The target was an MSP domain-containing protein from Strongyloidea.

Target sequence: MDDGIICFQNPRLPLLVKSGVTRHWMSNLSDRKLNYKLTLENPNSCFSLDPGQVSGEIGERAHISLIITRKPGPGKEDKMTIEYNGALNGKTIVRMVPVD

Starting nanobody, numbered sequentially along the chain: QVQLQESGGGLVQAGGSLRLSCTTSGFTSSIFVLSWFRQAPGEEREFVGAIVTGVGSTDYADSVKGRFTISRDNAKNTFYLQMNSLKTEDTAVYYCAALTSSSSNVYSYNGYDYWGQGTQVTVSS

Predicted starting complex, target first:
């Protein structure tokens, strides 16, 4: 990711997502608790996020195991916007790339 | 069977250029990421750079950014590492490695499924 506050495991590469249900380690690298909101850019995305995880709190230096579901078959890339606020405010965009 | 084969290593003077090749064969699964690592004597394998094969996104170690470039040929079975402005610190055995799993740490050599045998690059002053 680009601001180093909320990011995934390989921050300078796209998030690679297989068909089916997979888990992705999303981390808050700051020392501040943050509120976050996740949005997928494409309304007809091949990806979906667990409804209980599309917004919430993520503690200082904590992580969540984000559940992403991808429809079977060929997929099309999408983007995830991560908005966060609280003691810090910001936005990060992550490319989501289907892999098979 | 599954093979990665590096070539193009050799002796080059500091400031020079060299292009390494990695030929892939025998894969039944898609390669998601192809990476280059290097190993100097007495050290662990060090990440050099990676390419996500489907979309072509790349990332590089800070020590080689701006000097090294990864690319892939049109036939999609050969990957290149173009090394420019070489320094003596770049002297190492260079390995290509293939990742066929989507959840691995791209920067860690422990995450890679397949490895080549390596090719020696020696940069003299």
């Amino acid at each position: 990711m680009d601001d180093g506050i909320i990011c995934f495991q390989n921050p300078r590469l796209p998030l690679l997502v297989k068909s089916g249900v997979t888990r992705h380690w999303m981390s808050n690298l700051s020392d501040r608790k943050l509120n976050y909101k996740l949005t997928l850019e494409n309304p007809n995305s091949c990806f979906s996020l667990d409804p209980g995880q599309v917004s919430g709190e993520i503690g200082e230096r904590a992580h969540i195991s984000l559940i992403i579901t991808r429809k079977p078959g060929p997929g099309k890339e999408d983007k995830m916007t991560i908005e966060y606020n609280g003691a810090l405010n910001g936005k990060t965009i992550v490319r989501m790339v289907p892999v098979d | 069977q599954v093979q990665l084969q590096e070539s193009g290593g050799g002796l080059v003077q500091a400031g020079g250029s060299l292009r390494l090749s990695c030929t892939t064969s025998g894969f039944t699964s898609s390669i998601f990421v192809l990476s280059w690592f290097r190993q100097a004597p007495g050290e662990e394998r060090e990440f050099v750079g990676a390419i996500v094969t489907g979309v072509g996104s790349t990332d590089y170690a800070d020590s080689v950014k701006g000097r090294f470039t990864i690319s892939r040929d049109n036939a999609k079975n050969t990957f290149y590492l173009q090394m420019n402005s070489l320094k003596t610190e770049d002297t190492a055995v260079y390995y290509c490695a293939a990742l066929t799993s989507s959840s691995s740490n791209v920067y860690s050599y422990n995450g890679y499924d397949y490895w080549g045998q390596g090719t020696q690059v020696t940069v003299s002053s």

All structures and changes in binding were computed, not measured.

## Variant 1: N105Q

Carrying N105Q in CDR3, the binder was predicted to bind more weakly than the starting design. N105 had only grazed target Q9 and N10, yet the longer amide left no reliable pose. Such light contacts did not explain the loss.

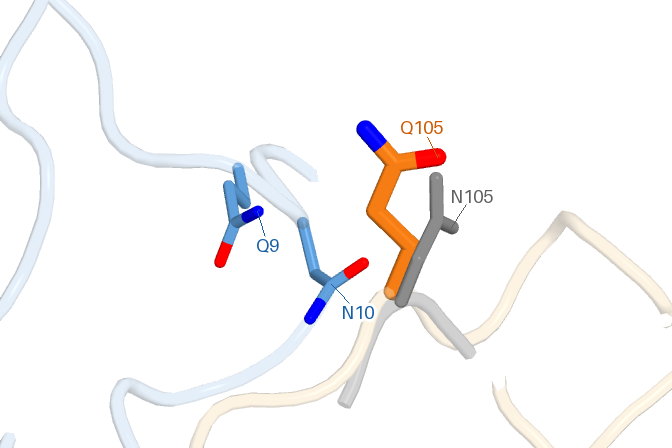
N105Q near target Q9 and N10, with the old side chain gray, the new one orange and target residues blue. The close-ups each come from a single predicted structure, whose polar contacts are dashed; a bond that most other predictions lack is treated as absent in the text.

## Variant 2: S102T

The predicted outcome of S102T in CDR3 was an improvement, making this the current lead. Threonine lay against target L16 and K18 as serine had, and binder S30 gained a hydrogen bond to the backbone of target D100. The added methyl probably suited the leucine and the aliphatic stem of the lysine.

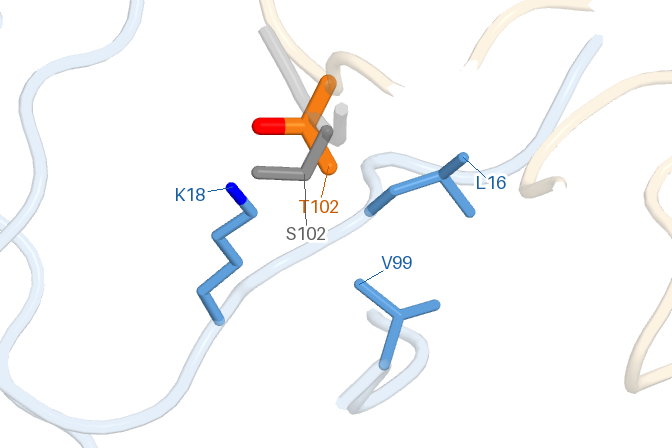
S102T with target L16, K18 and V99.

## Variant 3: S104T

S104T in CDR3 registered as probably neutral for predicted affinity and was not kept. The backbone hydrogen bond to target N10 persisted, another formed to Q9, and binder V52 picked up target P14. These additions brought no evident benefit.

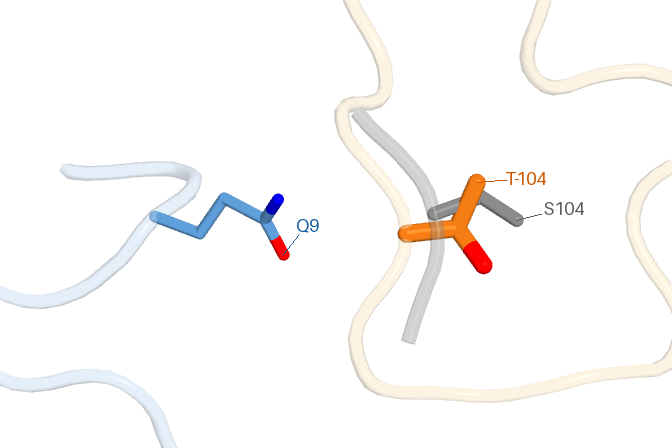
S104T beside target Q9.

## Variant 4: V52A

In silico, V52A in CDR2 lowered affinity sharply. Valine had rested on target L13 and L16, whereas the alanine variant could not be placed with confidence. Removing two methyl groups plausibly left this hydrophobic patch poorly covered.

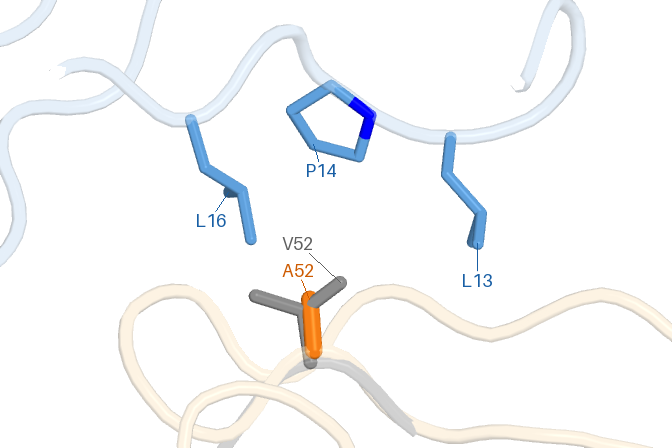
V52A laid onto the earlier design's pose, with target L13, P14 and L16.

## Variant 5: N105T and V106N

With N105T and V106N in CDR3, the modelled interaction was far weaker than the current lead's. N105 had contacted target Q9, while V106 had packed against N10 and L13 and made a backbone hydrogen bond to N10. No dependable pose remained. A polar amide beside L13 may have been costly, but the two substitutions were not separated.

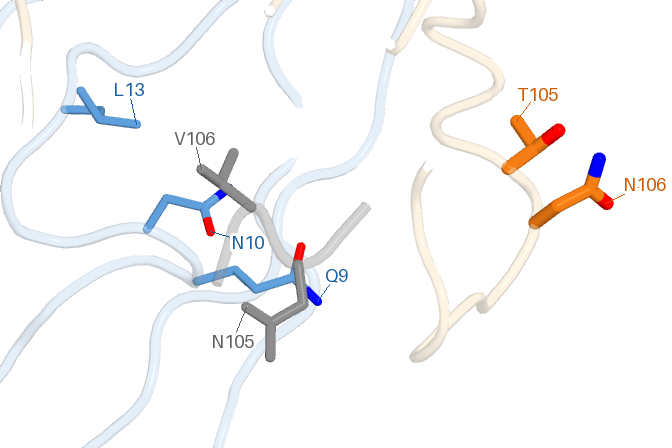
N105T and V106N superimposed on the earlier pose, with target Q9, N10 and L13.

## Variant 6: S57T and Y107A

The computed result of pairing S57T in CDR2 with Y107A in CDR3 was a large loss. S57 had sat against target P14 and hydrogen-bonded to R95, and Y107 had leaned on N10. The new binding mode was uncertain. Either crowding at the serine site or removal of the ring could have been responsible.

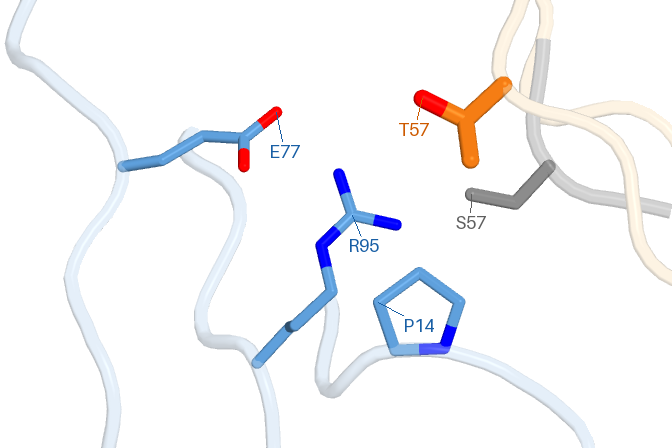
S57T with target P14, E77 and R95.

## Variant 7: F32M

F32M in CDR1 was flagged for a possible loss of predicted affinity. Phenylalanine had touched target K18, V99 and D100, and methionine retained only the first two. Its more flexible chain may have settled less well on V99, though the contacts alone did not establish a cause.

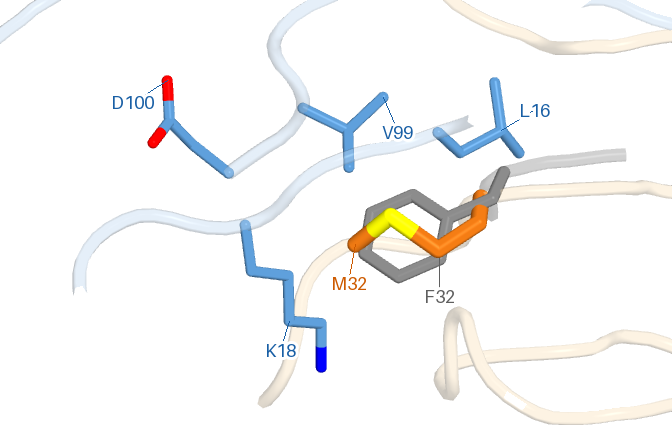
F32M with target L16, K18, V99 and D100.

## Variant 8: F32Y and Y107E

Together, F32Y and Y107E were expected to reduce affinity greatly. F32's contacts with target K18, V99 and D100, and Y107's with N10, gave way to an unreliable pose. One substitution added a hydroxyl to a packed ring and the other replaced a ring with a carboxylate, so neither could be blamed alone.

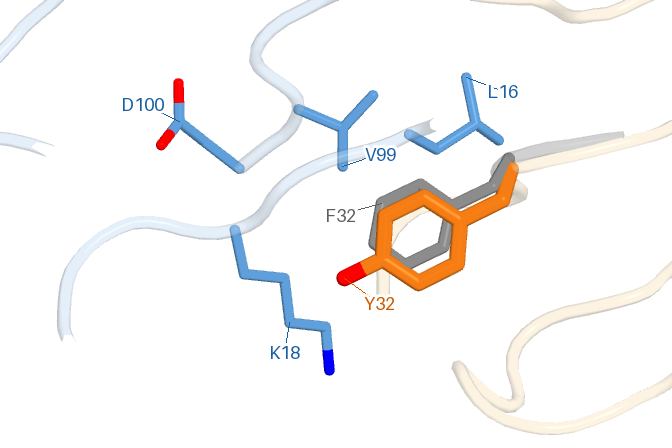
F32Y laid onto the earlier pose, with target L16, K18, V99 and D100.

## Variant 9: Y107N

Bearing Y107N alone, the binder formed a much weaker predicted interaction than the current lead. Tyrosine had lain against target N10, and with asparagine no convincing complex emerged. This isolated position 107 as important and suggested that a short polar side chain lacked the reach or surface needed there.

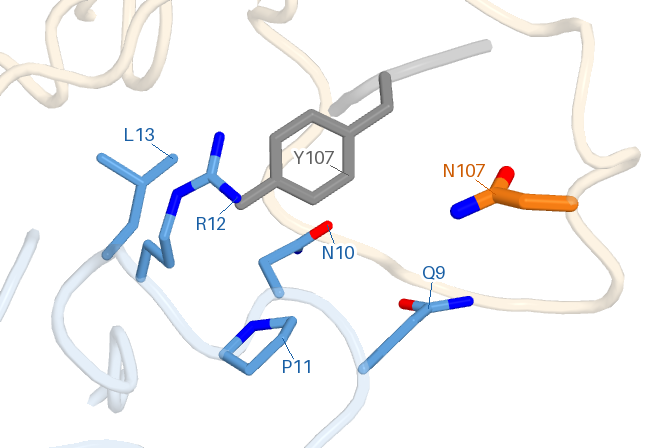
Y107N superimposed on the earlier pose, with target Q9 through L13.

## Variant 10: F32L

For modelled engagement of the target, F32L amounted to no real change, and phenylalanine stayed. Leucine held target V99 but gave up K18 and D100, and binder S30 lost its hydrogen bond to D100. Since methionine had kept more contacts and fared worse, hydrophobic shape near V99 seemed to matter more than reaching those charged residues.

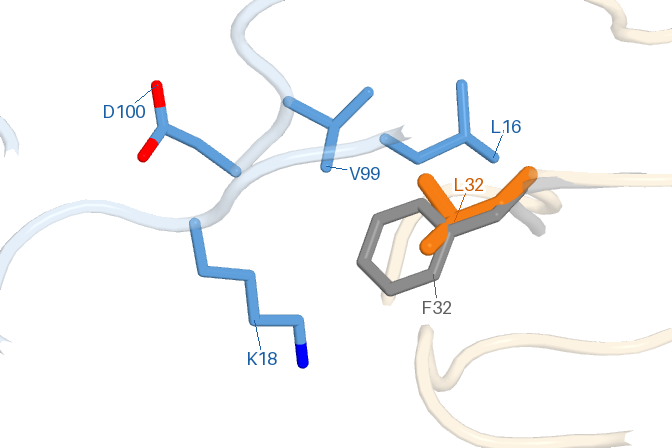
F32L with target L16, K18, V99 and D100.

## Variant 11: G54S

G54S in CDR2 came up as a possible gain in predicted affinity and joined S102T in the current lead. Glycine had made no consistent contact, while serine just brushed target V97 and V99. So faint a touch was a thin explanation, and serine may also have helped by restricting the loop's backbone.

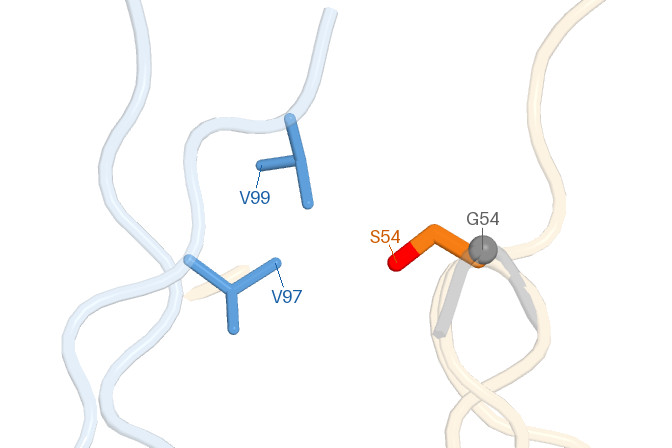
G54S near target V97 and V99.

## Variant 12: T102D

In the calculations, T102D weakened binding. Aspartate stayed against target K18 but lost L16, as did binder V52, while binder V55 gained target R95. No salt bridge to the lysine appeared. Together with threonine's advantage over serine, this suggested that the site valued nonpolar contact above a complementary charge.

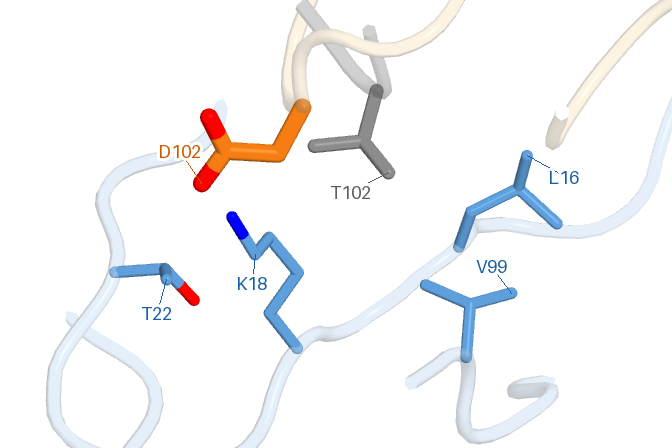
T102D with target L16, K18, T22 and V99.

## Variant 13: T58W

With T58W in CDR2, the binder was predicted to hold the target less tightly than the current lead did. Both side chains only skimmed target R12 and L13, so the large indole bought no further packing there. Binder V55 gained contact with target R95, and the loss remained unexplained.

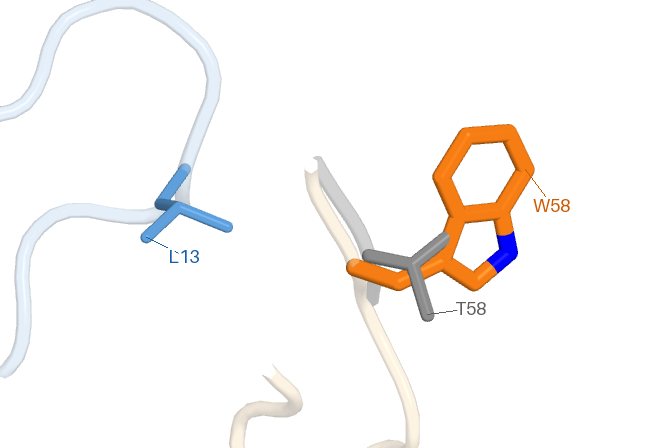
T58W beside target L13.

## Variant 14: V55I and V106Q

The predicted effect of V55I in CDR2 with V106Q in CDR3 was a severe loss. V55 had rested on target V97, and V106 on N10 and L13, but the variant had no trustworthy pose. A polar replacement at 106 was again a suspect, although extra bulk at 55 could also have contributed.

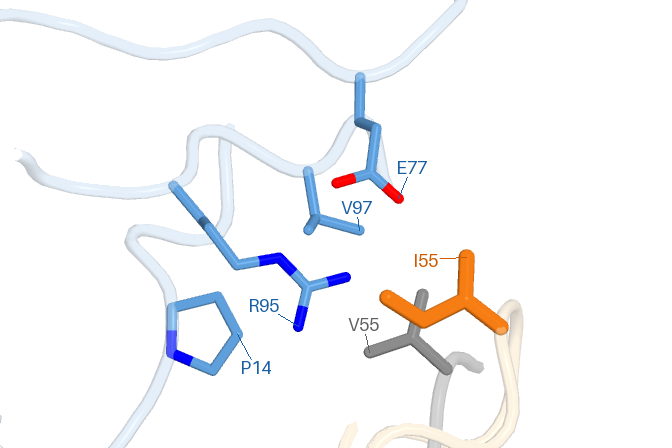
V55I with target P14, E77, R95 and V97.

## Variant 15: L34M and Y107R

L34M in CDR1 with Y107R in CDR3 was flagged for a possible rise in computed affinity, and both entered the current lead. Neither residue at 34 made steady contact with the target. At 107, tyrosine's packing against target N10 and P11 was replaced by arginine lying against R12, despite their like charges. Binder Y60 lost its backbone hydrogen bond to R12, and binder K65 no longer sat close to that positive charge.

Arginines can stack, and relief of the K65 repulsion may have helped, but an indirect effect of M34 could not be excluded.

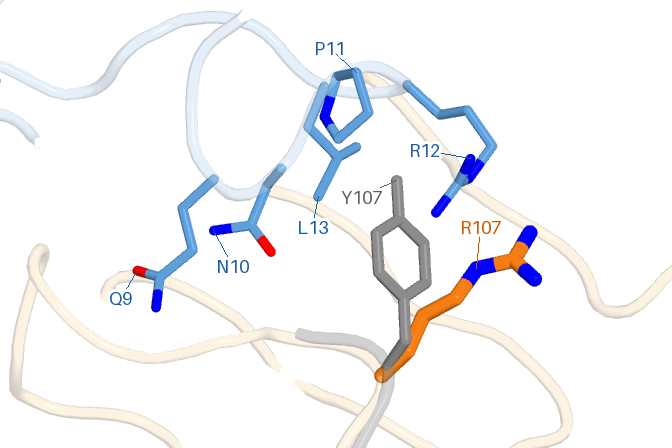
Y107R with target Q9 through L13.

## Variant 16: V52M and V106T

In silico, V52M with V106T cut affinity steeply. Both valines had touched target L13, with V52 also reaching L16 and V106 reaching N10, and the variant could not be positioned reliably. Methionine may have been too long, or threonine too polar, for this patch.

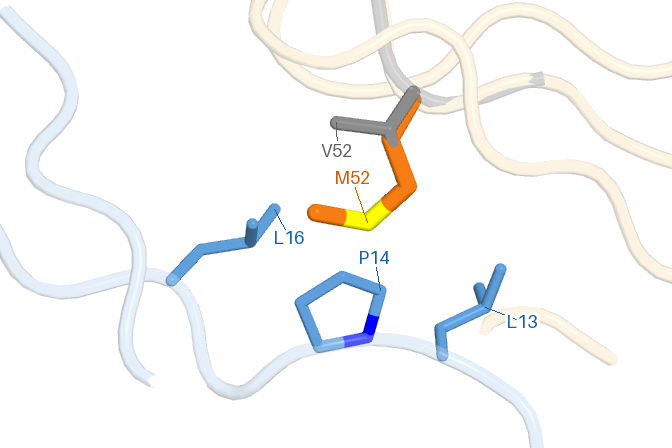
V52M laid onto the earlier pose, with target L13, P14 and L16.

## The design and the target's preferences

The best design carried L34M, G54S, S102T and Y107R. It ranked far above the start in predicted binding, with a confidently modelled interface.

Final sequence: QVQLQESGGGLVQAGGSLRLSCTTSGFTSSIFVMSWFRQAPGEEREFVGAIVTSVGSTDYADSVKGRFTISRDNAKNTFYLQMNSLKTEDTAVYYCAALTSTSSNVRSYNGYDYWGQGTQVTVSS

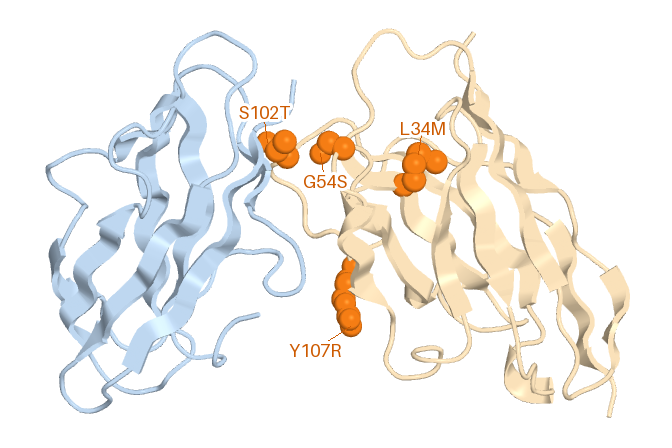
The whole final complex, with the target pale blue, the binder pale orange and side chains that differ from the start as orange spheres.

The predictions favored compact hydrophobic side chains over target L13 and L16, supplied by binder V52 and V106. Every variant that altered either fared far worse, although only V52A was tested alone. Nearby, threonine at 102 suited target L16 and K18 better than serine or aspartate did.

Around this patch, binder S104 and V106 made backbone hydrogen bonds to target N10, and asparagine was preferred to glutamine at 105, beside target Q9. In CDR2, the favored design kept D59 in a salt bridge with target R12, S57 hydrogen-bonded to target R95 and V55 against target V97, though none was tested separately. Serine was preferred to glycine at 54, and phenylalanine or leucine to methionine at 32, against target V99. Position 107 appeared to need a large side chain, either tyrosine or, alongside M34, arginine.

The predictions argued against shrinking binder residues 52 or 107, placing an acid at 102 or tryptophan at 58 and, less certainly, making 106 polar.